The target is a bacterial acylphosphatase, a small enzyme that hydrolyses acyl phosphates. The binder is a nanobody, and its site spans a largely acidic helical surface and the neighbouring strand.

Target sequence: MKAVRIVVAGLVQGVWYRASTRREAQRLNLSGWVRNLPDGRVEIQAQGPDQALEELIHWCHEGPPGARVTAVTVEPLAPEPQLCGFEVRY

Starting nanobody: QVQLVETGGGLVQAGGSLRLSCAASGRTFSEYTMAWFRQAPGTEREFVALIGRFGYTKYADSVKGRFVISRDNDKNMAYLQMNSLKSEDTAIYYCGASRGGYSGNIFTASGYGYWGQGTQVTVSS

The two are predicted to dock like this:
Amino acid sequence: MKAVRIVVAGLVQGVWYRASTRREAQRLNLSGWVRNLPDGRVEIQAQGPDQALEELIHWCHEGPPGARVTAVTVEPLAPEPQLCGFEVRY
Amino acid sequence: QVQLVETGGGLVQAGGSLRLSCAASGRTFSEYTMAWFRQAPGTEREFVALIGRFGYTKYADSVKGRFVISRDNDKNMAYLQMNSLKSEDTAIYYCGASRGGYSGNIFTASGYGYWGQGTQVTVSS
């Protein structure tokens, strides 16, 4: 069980990025959340098996069709055992 | 850090095959996403294929179904099997490596912090 913080830069707000992230994370059985940052980036906290996390991270570089991703930054986190499911935060 | 050396380029007839190899030196090869990019004269370096640490792969549309990327973590090698080669595949092919935490996008050259010197592939007739 690992956890990561992912920050996505580019044209990533207002393009269904958060909803698409939730869908991908749910498909991968990851727990965590996604939110928009005030500076226009998207922030994700995800936890689960290392292989599933890698698949989510690779998807983040692509994003939904309307997104233009310029950078993805990933850093490790300590897992939070209380997290279940994957939600959009506002 | 990692150093990368490409081999296996050469001259081949259209419809033929080549296998490119990317030898990595240094520690931690298994922690990198590996990719192949190519550059034809007068163009920018373009994405060809990538392979993640756990075998996740992606291909450019122009090579999908013809090229296969693979890796051997025990030998610190990445490979690009190129089948059904066309004249449009003529380019210098570069191996790139990206470790998590880099800024950039893995479908562009900006996502890769380490590069080989390239190997020429020329597809004739």

Residues are numbered sequentially along each chain, not by an antibody scheme. The target's helical surface presents Asp50, Gln51, Glu54, Glu55, His58, His61 and Glu62, with Arg27 nearby, while Val69 leads into the strand from Thr70 to Val74. Of the nanobody's binding loops, CDR1 and CDR2 face the helical surface, and CDR3 reaches from there to the strand.

All structures and binding outcomes here are computational estimates, and none has been measured. Each candidate is made from the running best, initially the starting nanobody, and compared with it.

## Candidate 1

What happens with G52Q in CDR2 and F107Q in CDR3?

Result: Predicted affinity decreases sharply. Binder Gly52 originally grazes target Glu54 and His58, and Phe107 rests against target His61 and Glu62. The variant cannot be placed reliably. Crowding at position 52 and loss of the ring at 107 are both plausible causes.

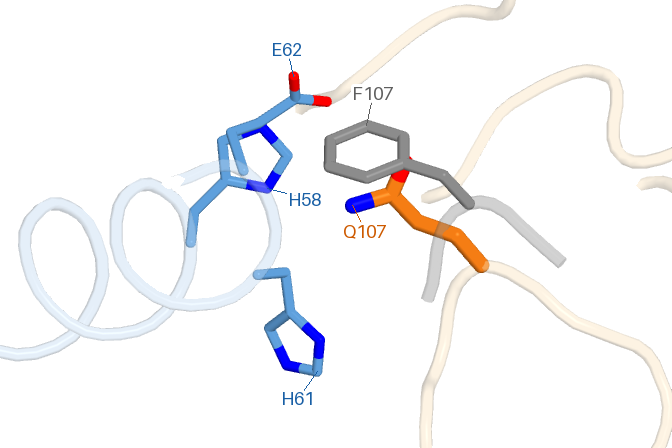
F107Q beside target His58, His61 and Glu62, with the old side chain gray, the new one orange and target residues blue. Dashes in these pictures mark polar contacts in a single prediction; the text follows the consensus of the predictions, so the two can differ.

## Candidate 2

How does the binder fare with F54Q in CDR2 and G101I in CDR3?

Result: There is a large decrease in predicted affinity. Binder Phe54 lies across target Asp50, Gln51 and Glu54, while Gly101 just reaches target Val74. No dependable pose emerges. Glutamine may be a poor substitute for the broad ring, or isoleucine may overfill glycine's place.

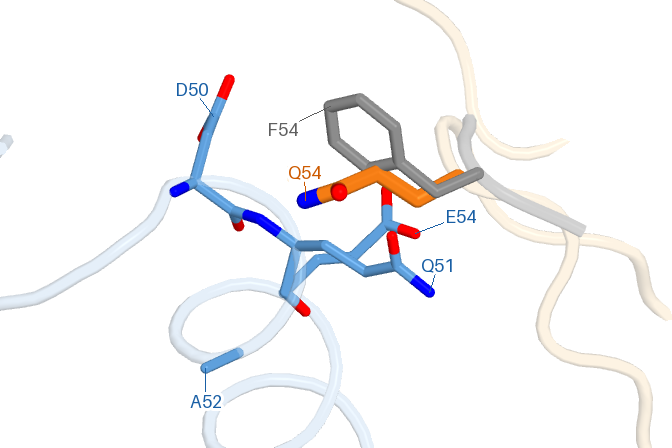
F54Q overlaid on the earlier design's pose, near target Asp50, Gln51 and Glu54.

## Candidate 3

What does I106H in CDR3 do?

Result: Predicted affinity decreases. Binder Ile106 nestles against target His58 and His61, with a backbone hydrogen bond to the latter. The new contacts are uncertain, but a flat, polar histidine probably fits this spot less well than a branched hydrocarbon.

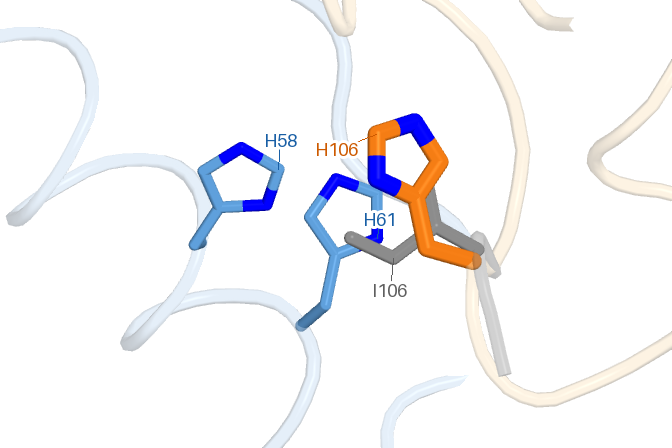
I106H with target His58 and His61.

## Candidate 4

What is the effect of F107Y in CDR3?

Result: Predicted affinity is essentially unchanged, so the running best keeps Phe107. Tyrosine sits against target His61 and Glu62 just as phenylalanine does. The shared ring appears to supply the contact, with no evident benefit from the added hydroxyl.

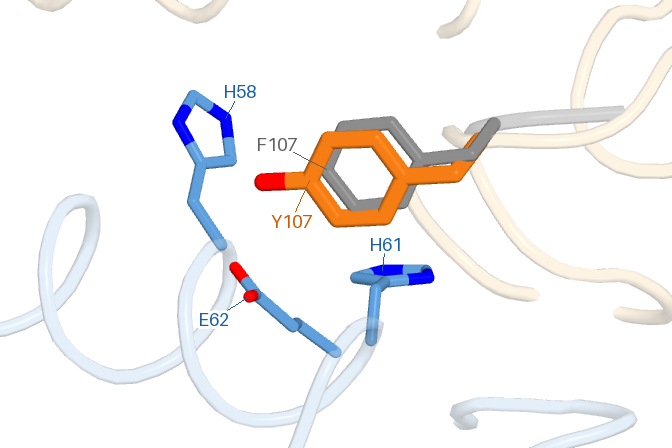
F107Y beside target His58, His61 and Glu62.

## Candidate 5

What follows from G104D in CDR3?

Result: The substitution decreases predicted affinity. Binder Gly104 makes a backbone-to-backbone hydrogen bond with target Val72, and the variant has no trustworthy pose. Adding a side chain may restrict the loop's shape where it meets the target strand.

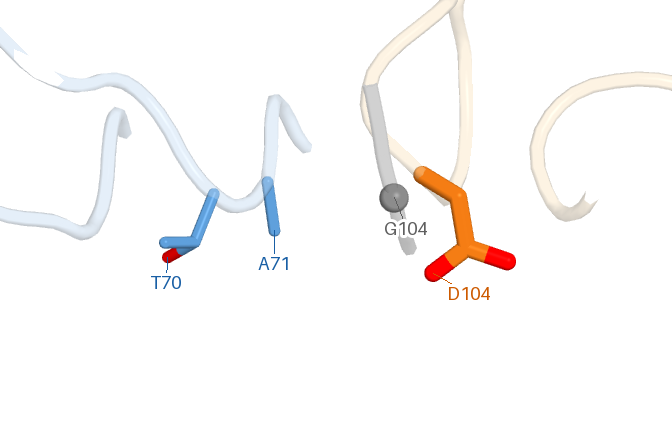
G104D near target Thr70 and Ala71.

## Candidate 6

What do G52N in CDR2 and Y102N in CDR3 do together?

Result: Predicted affinity decreases steeply. Binder Gly52 only brushes target Glu54 and His58, as Tyr102 does target Val72 and Thr73. These light contacts do not explain the size of the loss, and the new arrangement is unresolved. Either substitution might disturb a loop's shape.

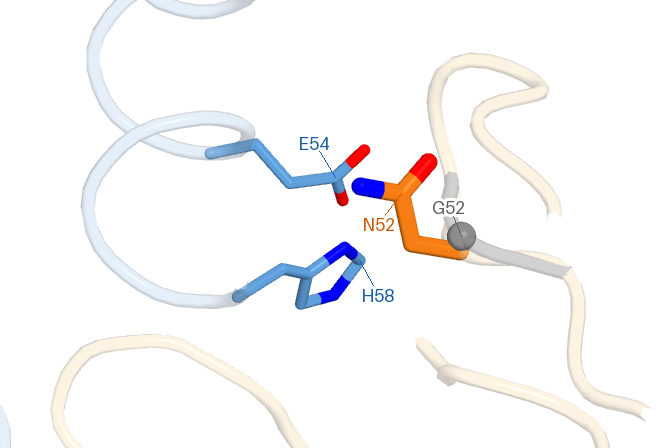
G52N laid onto the earlier design's pose, with target Glu54 and His58.

## Candidate 7

How do R53Y and Y56Q, both in CDR2, affect the design?

Result: The pair greatly decreases predicted affinity. Binder Arg53 forms salt bridges with target Asp50 and Glu54, and Tyr56 leans on target Glu55 and His58. The variant's placement is uncertain. It gives up a positive charge suited to this acidic patch and the ring at position 56, and either loss could matter.

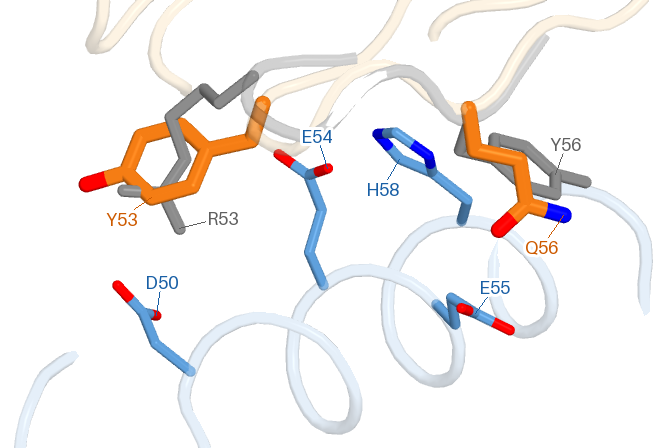
R53Y and Y56Q on the earlier design's pose, with target Asp50, Glu54, Glu55 and His58.

## Candidate 8

What comes of combining G101A and F107D in CDR3?

Result: Predicted affinity decreases. Binder Gly101 skims target Val74, and Phe107 covers target His61 and Glu62, but their replacements cannot be located reliably. Aspartate removes the ring and could repel target Glu62, although alanine may also contribute.

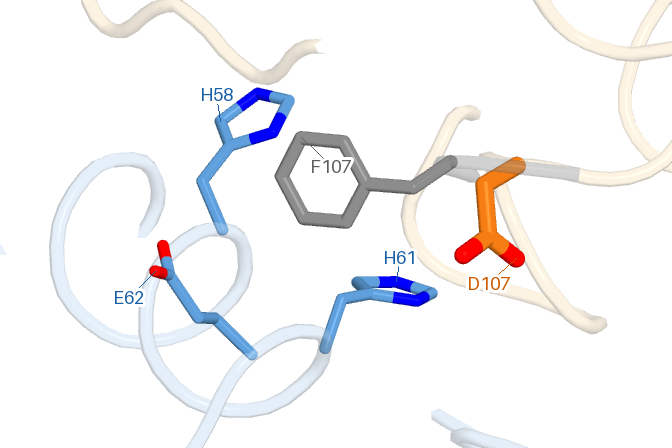
F107D beside target His58, His61 and Glu62.

## Candidate 9

What happens when CDR2 takes F54S and Y56L?

Result: A large decrease in predicted affinity follows. Binder Phe54 contacts target Asp50, Gln51 and Glu54, and Tyr56 contacts target Glu55 and His58. No convincing pose is found for the variant. The smaller side chains probably cover less of the helix, though their effects cannot be separated.

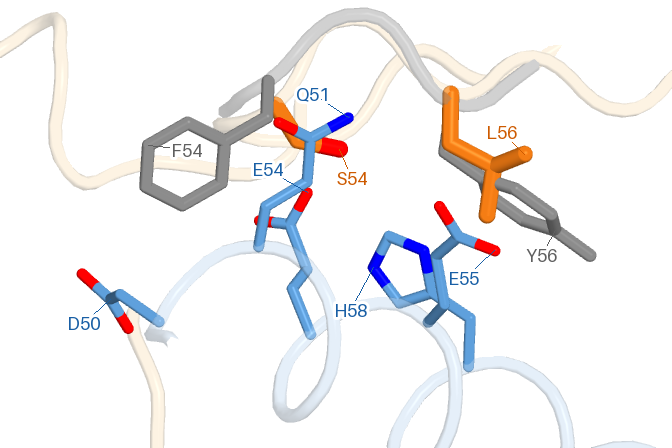
F54S and Y56L overlaid on the earlier design's pose, with target Asp50, Gln51, Glu54, Glu55 and His58.

## Candidate 10

How does the design respond to R53Y in CDR2 with N105S in CDR3?

Result: Predicted affinity decreases sharply. Binder Arg53 pairs with target Asp50 and Glu54, while Asn105 hydrogen-bonds to the backbone of target His61 and Val69. The new geometry is unclear, but tyrosine lacks arginine's charge, and serine may be too short to make asparagine's bonds.

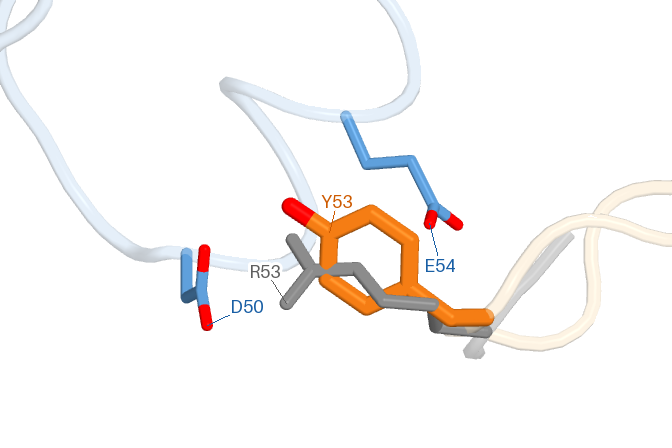
R53Y laid onto the earlier design's pose, near target Asp50 and Glu54.

## Candidate 11

What about R53N in CDR2 with N105Q in CDR3?

Result: These substitutions strongly decrease predicted affinity and leave the pose in doubt. A neutral asparagine at binder position 53 cannot form salt bridges with target Asp50 and Glu54. Glutamine at 105 keeps an amide, but its extra length may misalign it with the backbone of target His61 and Val69.

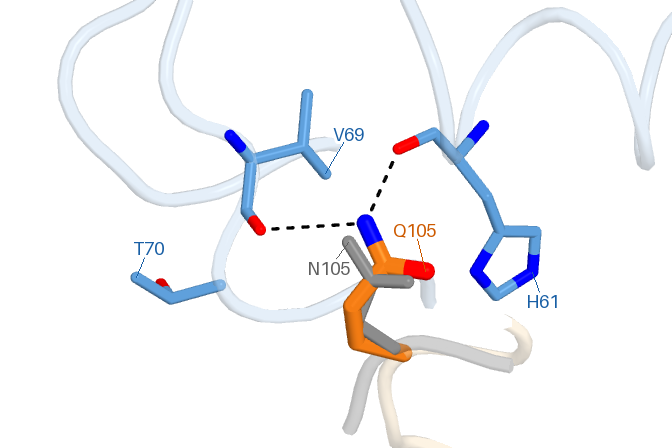
N105Q with target His61, Val69 and Thr70.

## Candidate 12

What is the effect of T33H in CDR1 alongside R53N in CDR2?

Result: Predicted affinity decreases. Binder Thr33 hydrogen-bonds to target His58, and Arg53 bridges to target Asp50 and Glu54. Without a reliable pose, either the added bulk or the lost charge could be responsible. Every replacement of Arg53 so far accompanies a decrease, but always with a second substitution.

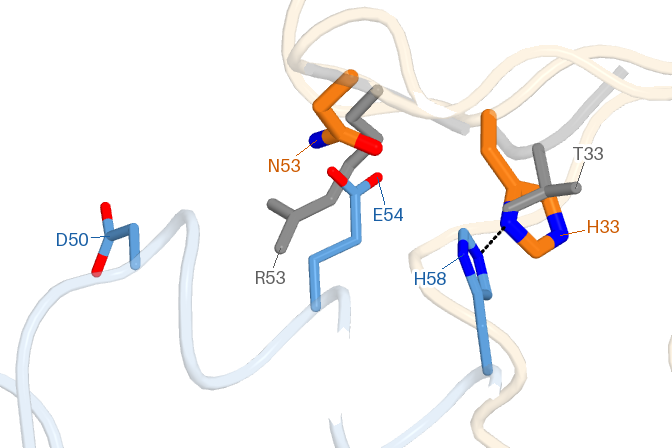
R53N and T33H with target Asp50, Glu54 and His58.

## Candidate 13

What does T57A in CDR2 do?

Result: Predicted affinity increases, and this candidate becomes the running best, carrying T57A forward. Neither threonine nor alanine here makes a steady contact with the target, and the neighbouring binder Tyr56 loses its contact with target His58. The contacts do not explain the gain, which may come from a change in how the loop settles.

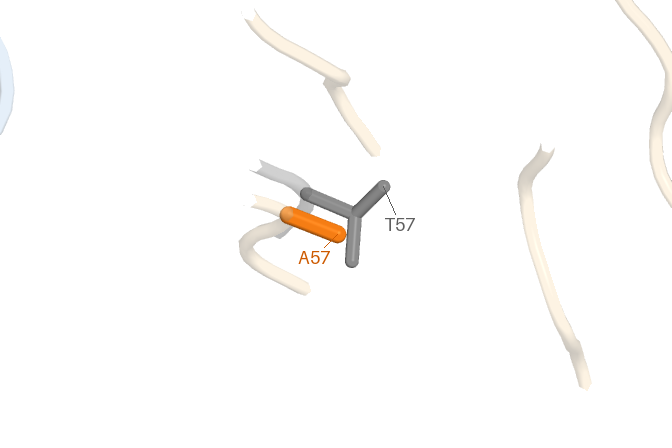
T57A, with no target residue close enough to be drawn.

## Candidate 14

How does the binder fare with K58N in CDR2?

Result: Predicted affinity decreases, so Lys58 stays. Its salt bridge with target Glu62 gives way to a glancing contact from the shorter, neutral asparagine. Binder Tyr56 regains its contact with target His58, which apparently does not make up for the lost charge pair.

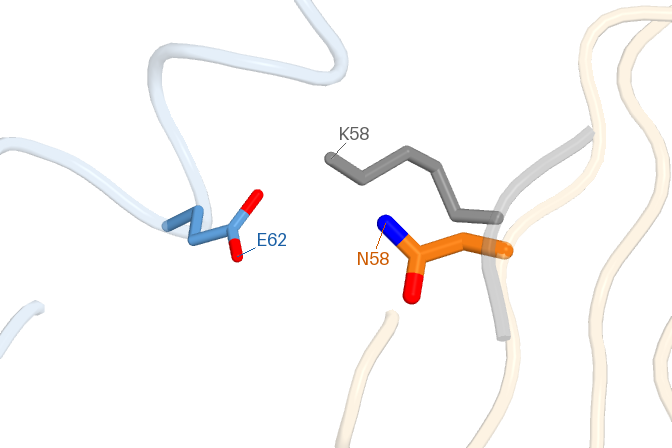
K58N beside target Glu62.

## Candidate 15

What do Y56K in CDR2 and Y102W in CDR3 do together?

Result: The pair increases predicted affinity, and both join T57A in the running best. Binder Lys56 keeps tyrosine's contact with target Glu55 and adds a salt bridge to it, despite lying near the positive target Arg27. Trp102, like the tyrosine before it, only grazes target Val72. Binder Thr33 also now presses against target His58. The new salt bridge is a plausible reason for the gain, but neither substitution is tested alone.

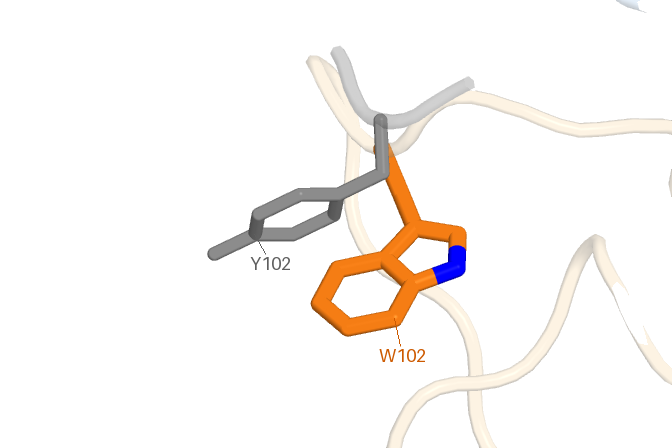
Y102W, with no target residue near enough to be shown.

## Candidate 16

What follows from I106V in CDR3?

Result: Predicted affinity decreases steeply, and the running best keeps Ile106. Valine preserves the packing and backbone hydrogen bond with target His61 but no longer reaches target His58. It is only one carbon smaller than isoleucine. Together with I106H, this suggests that the position needs both reach and a suitable nonpolar shape.

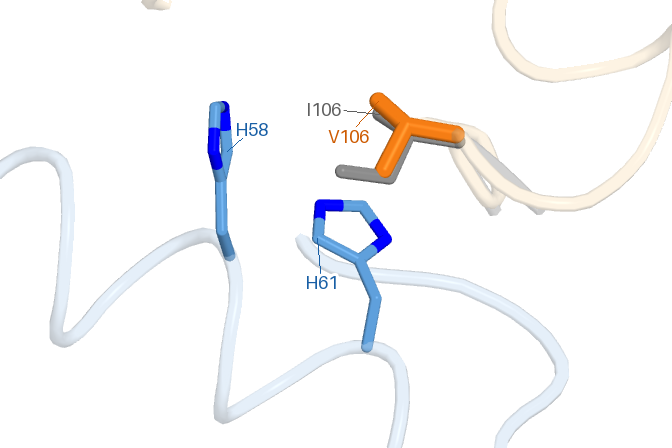
I106V with target His58 and His61.

## Candidate 17

How does G104H in CDR3 affect the design?

Result: It decreases predicted affinity, so Gly104 stays. Histidine retains the backbone hydrogen bond to target Val72 and adds one to target Ala71, while binder Ser103 gains one to target Val72. However, binder Lys56 loses its salt bridge with target Glu55, along with its proximity to target Arg27. A side chain at 104 may shift the binder's fit, so that gains along the strand come at a cost on the helix.

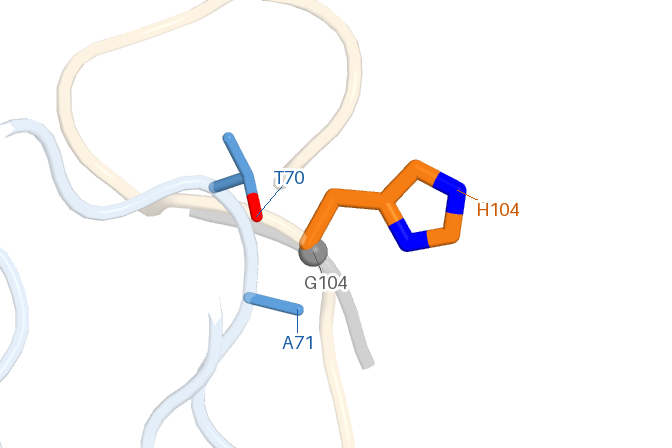
G104H near target Thr70 and Ala71.

## Candidate 18

What happens with F54I in CDR2?

Result: Predicted affinity decreases greatly, and Phe54 is retained. Its ring spreads over target Asp50, Gln51 and Glu54, whereas the isoleucine variant has no dependable pose. Hydrophobicity alone seems insufficient. A need for a broad, flat side chain would also fit the losses in the candidates containing F54Q and F54S.

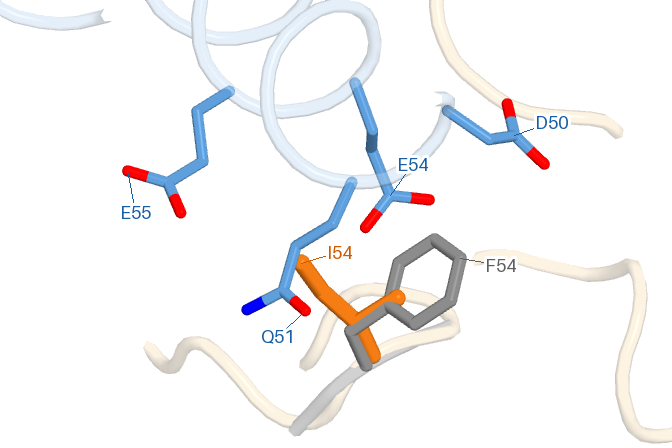
F54I overlaid on the earlier design's pose, with target Asp50, Gln51, Glu54 and Glu55.

## The overall best design

The best design carries T57A, Y56K and Y102W. Its predicted affinity is far higher than that of the starting nanobody, and its interface is modelled with moderate confidence.

Final sequence: QVQLVETGGGLVQAGGSLRLSCAASGRTFSEYTMAWFRQAPGTEREFVALIGRFGKAKYADSVKGRFVISRDNDKNMAYLQMNSLKSEDTAIYYCGASRGGWSGNIFTASGYGYWGQGTQVTVSS

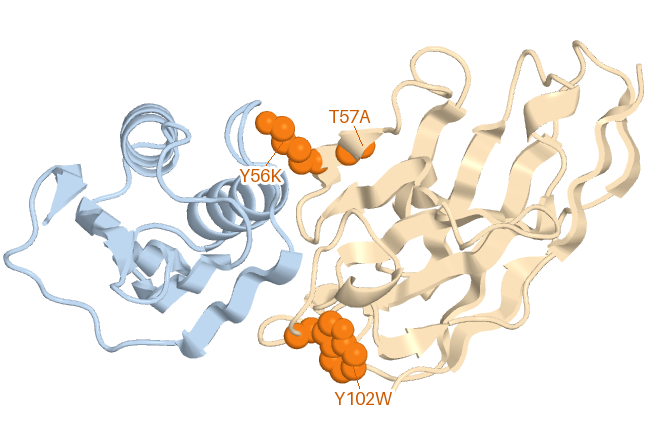
The whole final complex, with the target pale blue, the binder pale orange and the side chains that differ from the start as orange spheres.

## What this target wants from a binder

The predictions favor positive side chains facing the acidic helix: binder Arg53 at target Asp50 and Glu54, binder Lys56 at target Glu55, and binder Lys58 at target Glu62. The evidence is most direct for Lys58, the only one of these changed alone.

They also favor closely fitted packing. The binder does best with an aromatic ring at position 54 and with isoleucine at 106, against target His58 and His61. Phenylalanine and tyrosine serve about equally at binder position 107.

Hydrogen bonds complete the modelled interface, from binder Thr33 to target His58, from binder Asn105 to the backbone of target His61 and Val69, and from binder Gly104 to the backbone of target Val72. Away from the main contacts, alanine is favored over threonine at binder position 57, and tryptophan is at least compatible with a gain at 102.

The predictions argue against removing the binder's positive charges in CDR2, shortening Ile106 or making it polar, replacing the Phe54 ring, and putting aspartate or histidine in place of Gly104. Losing the ring at 107 or enlarging Gly52 or Gly101 also looks unfavorable, though that evidence comes only from paired substitutions.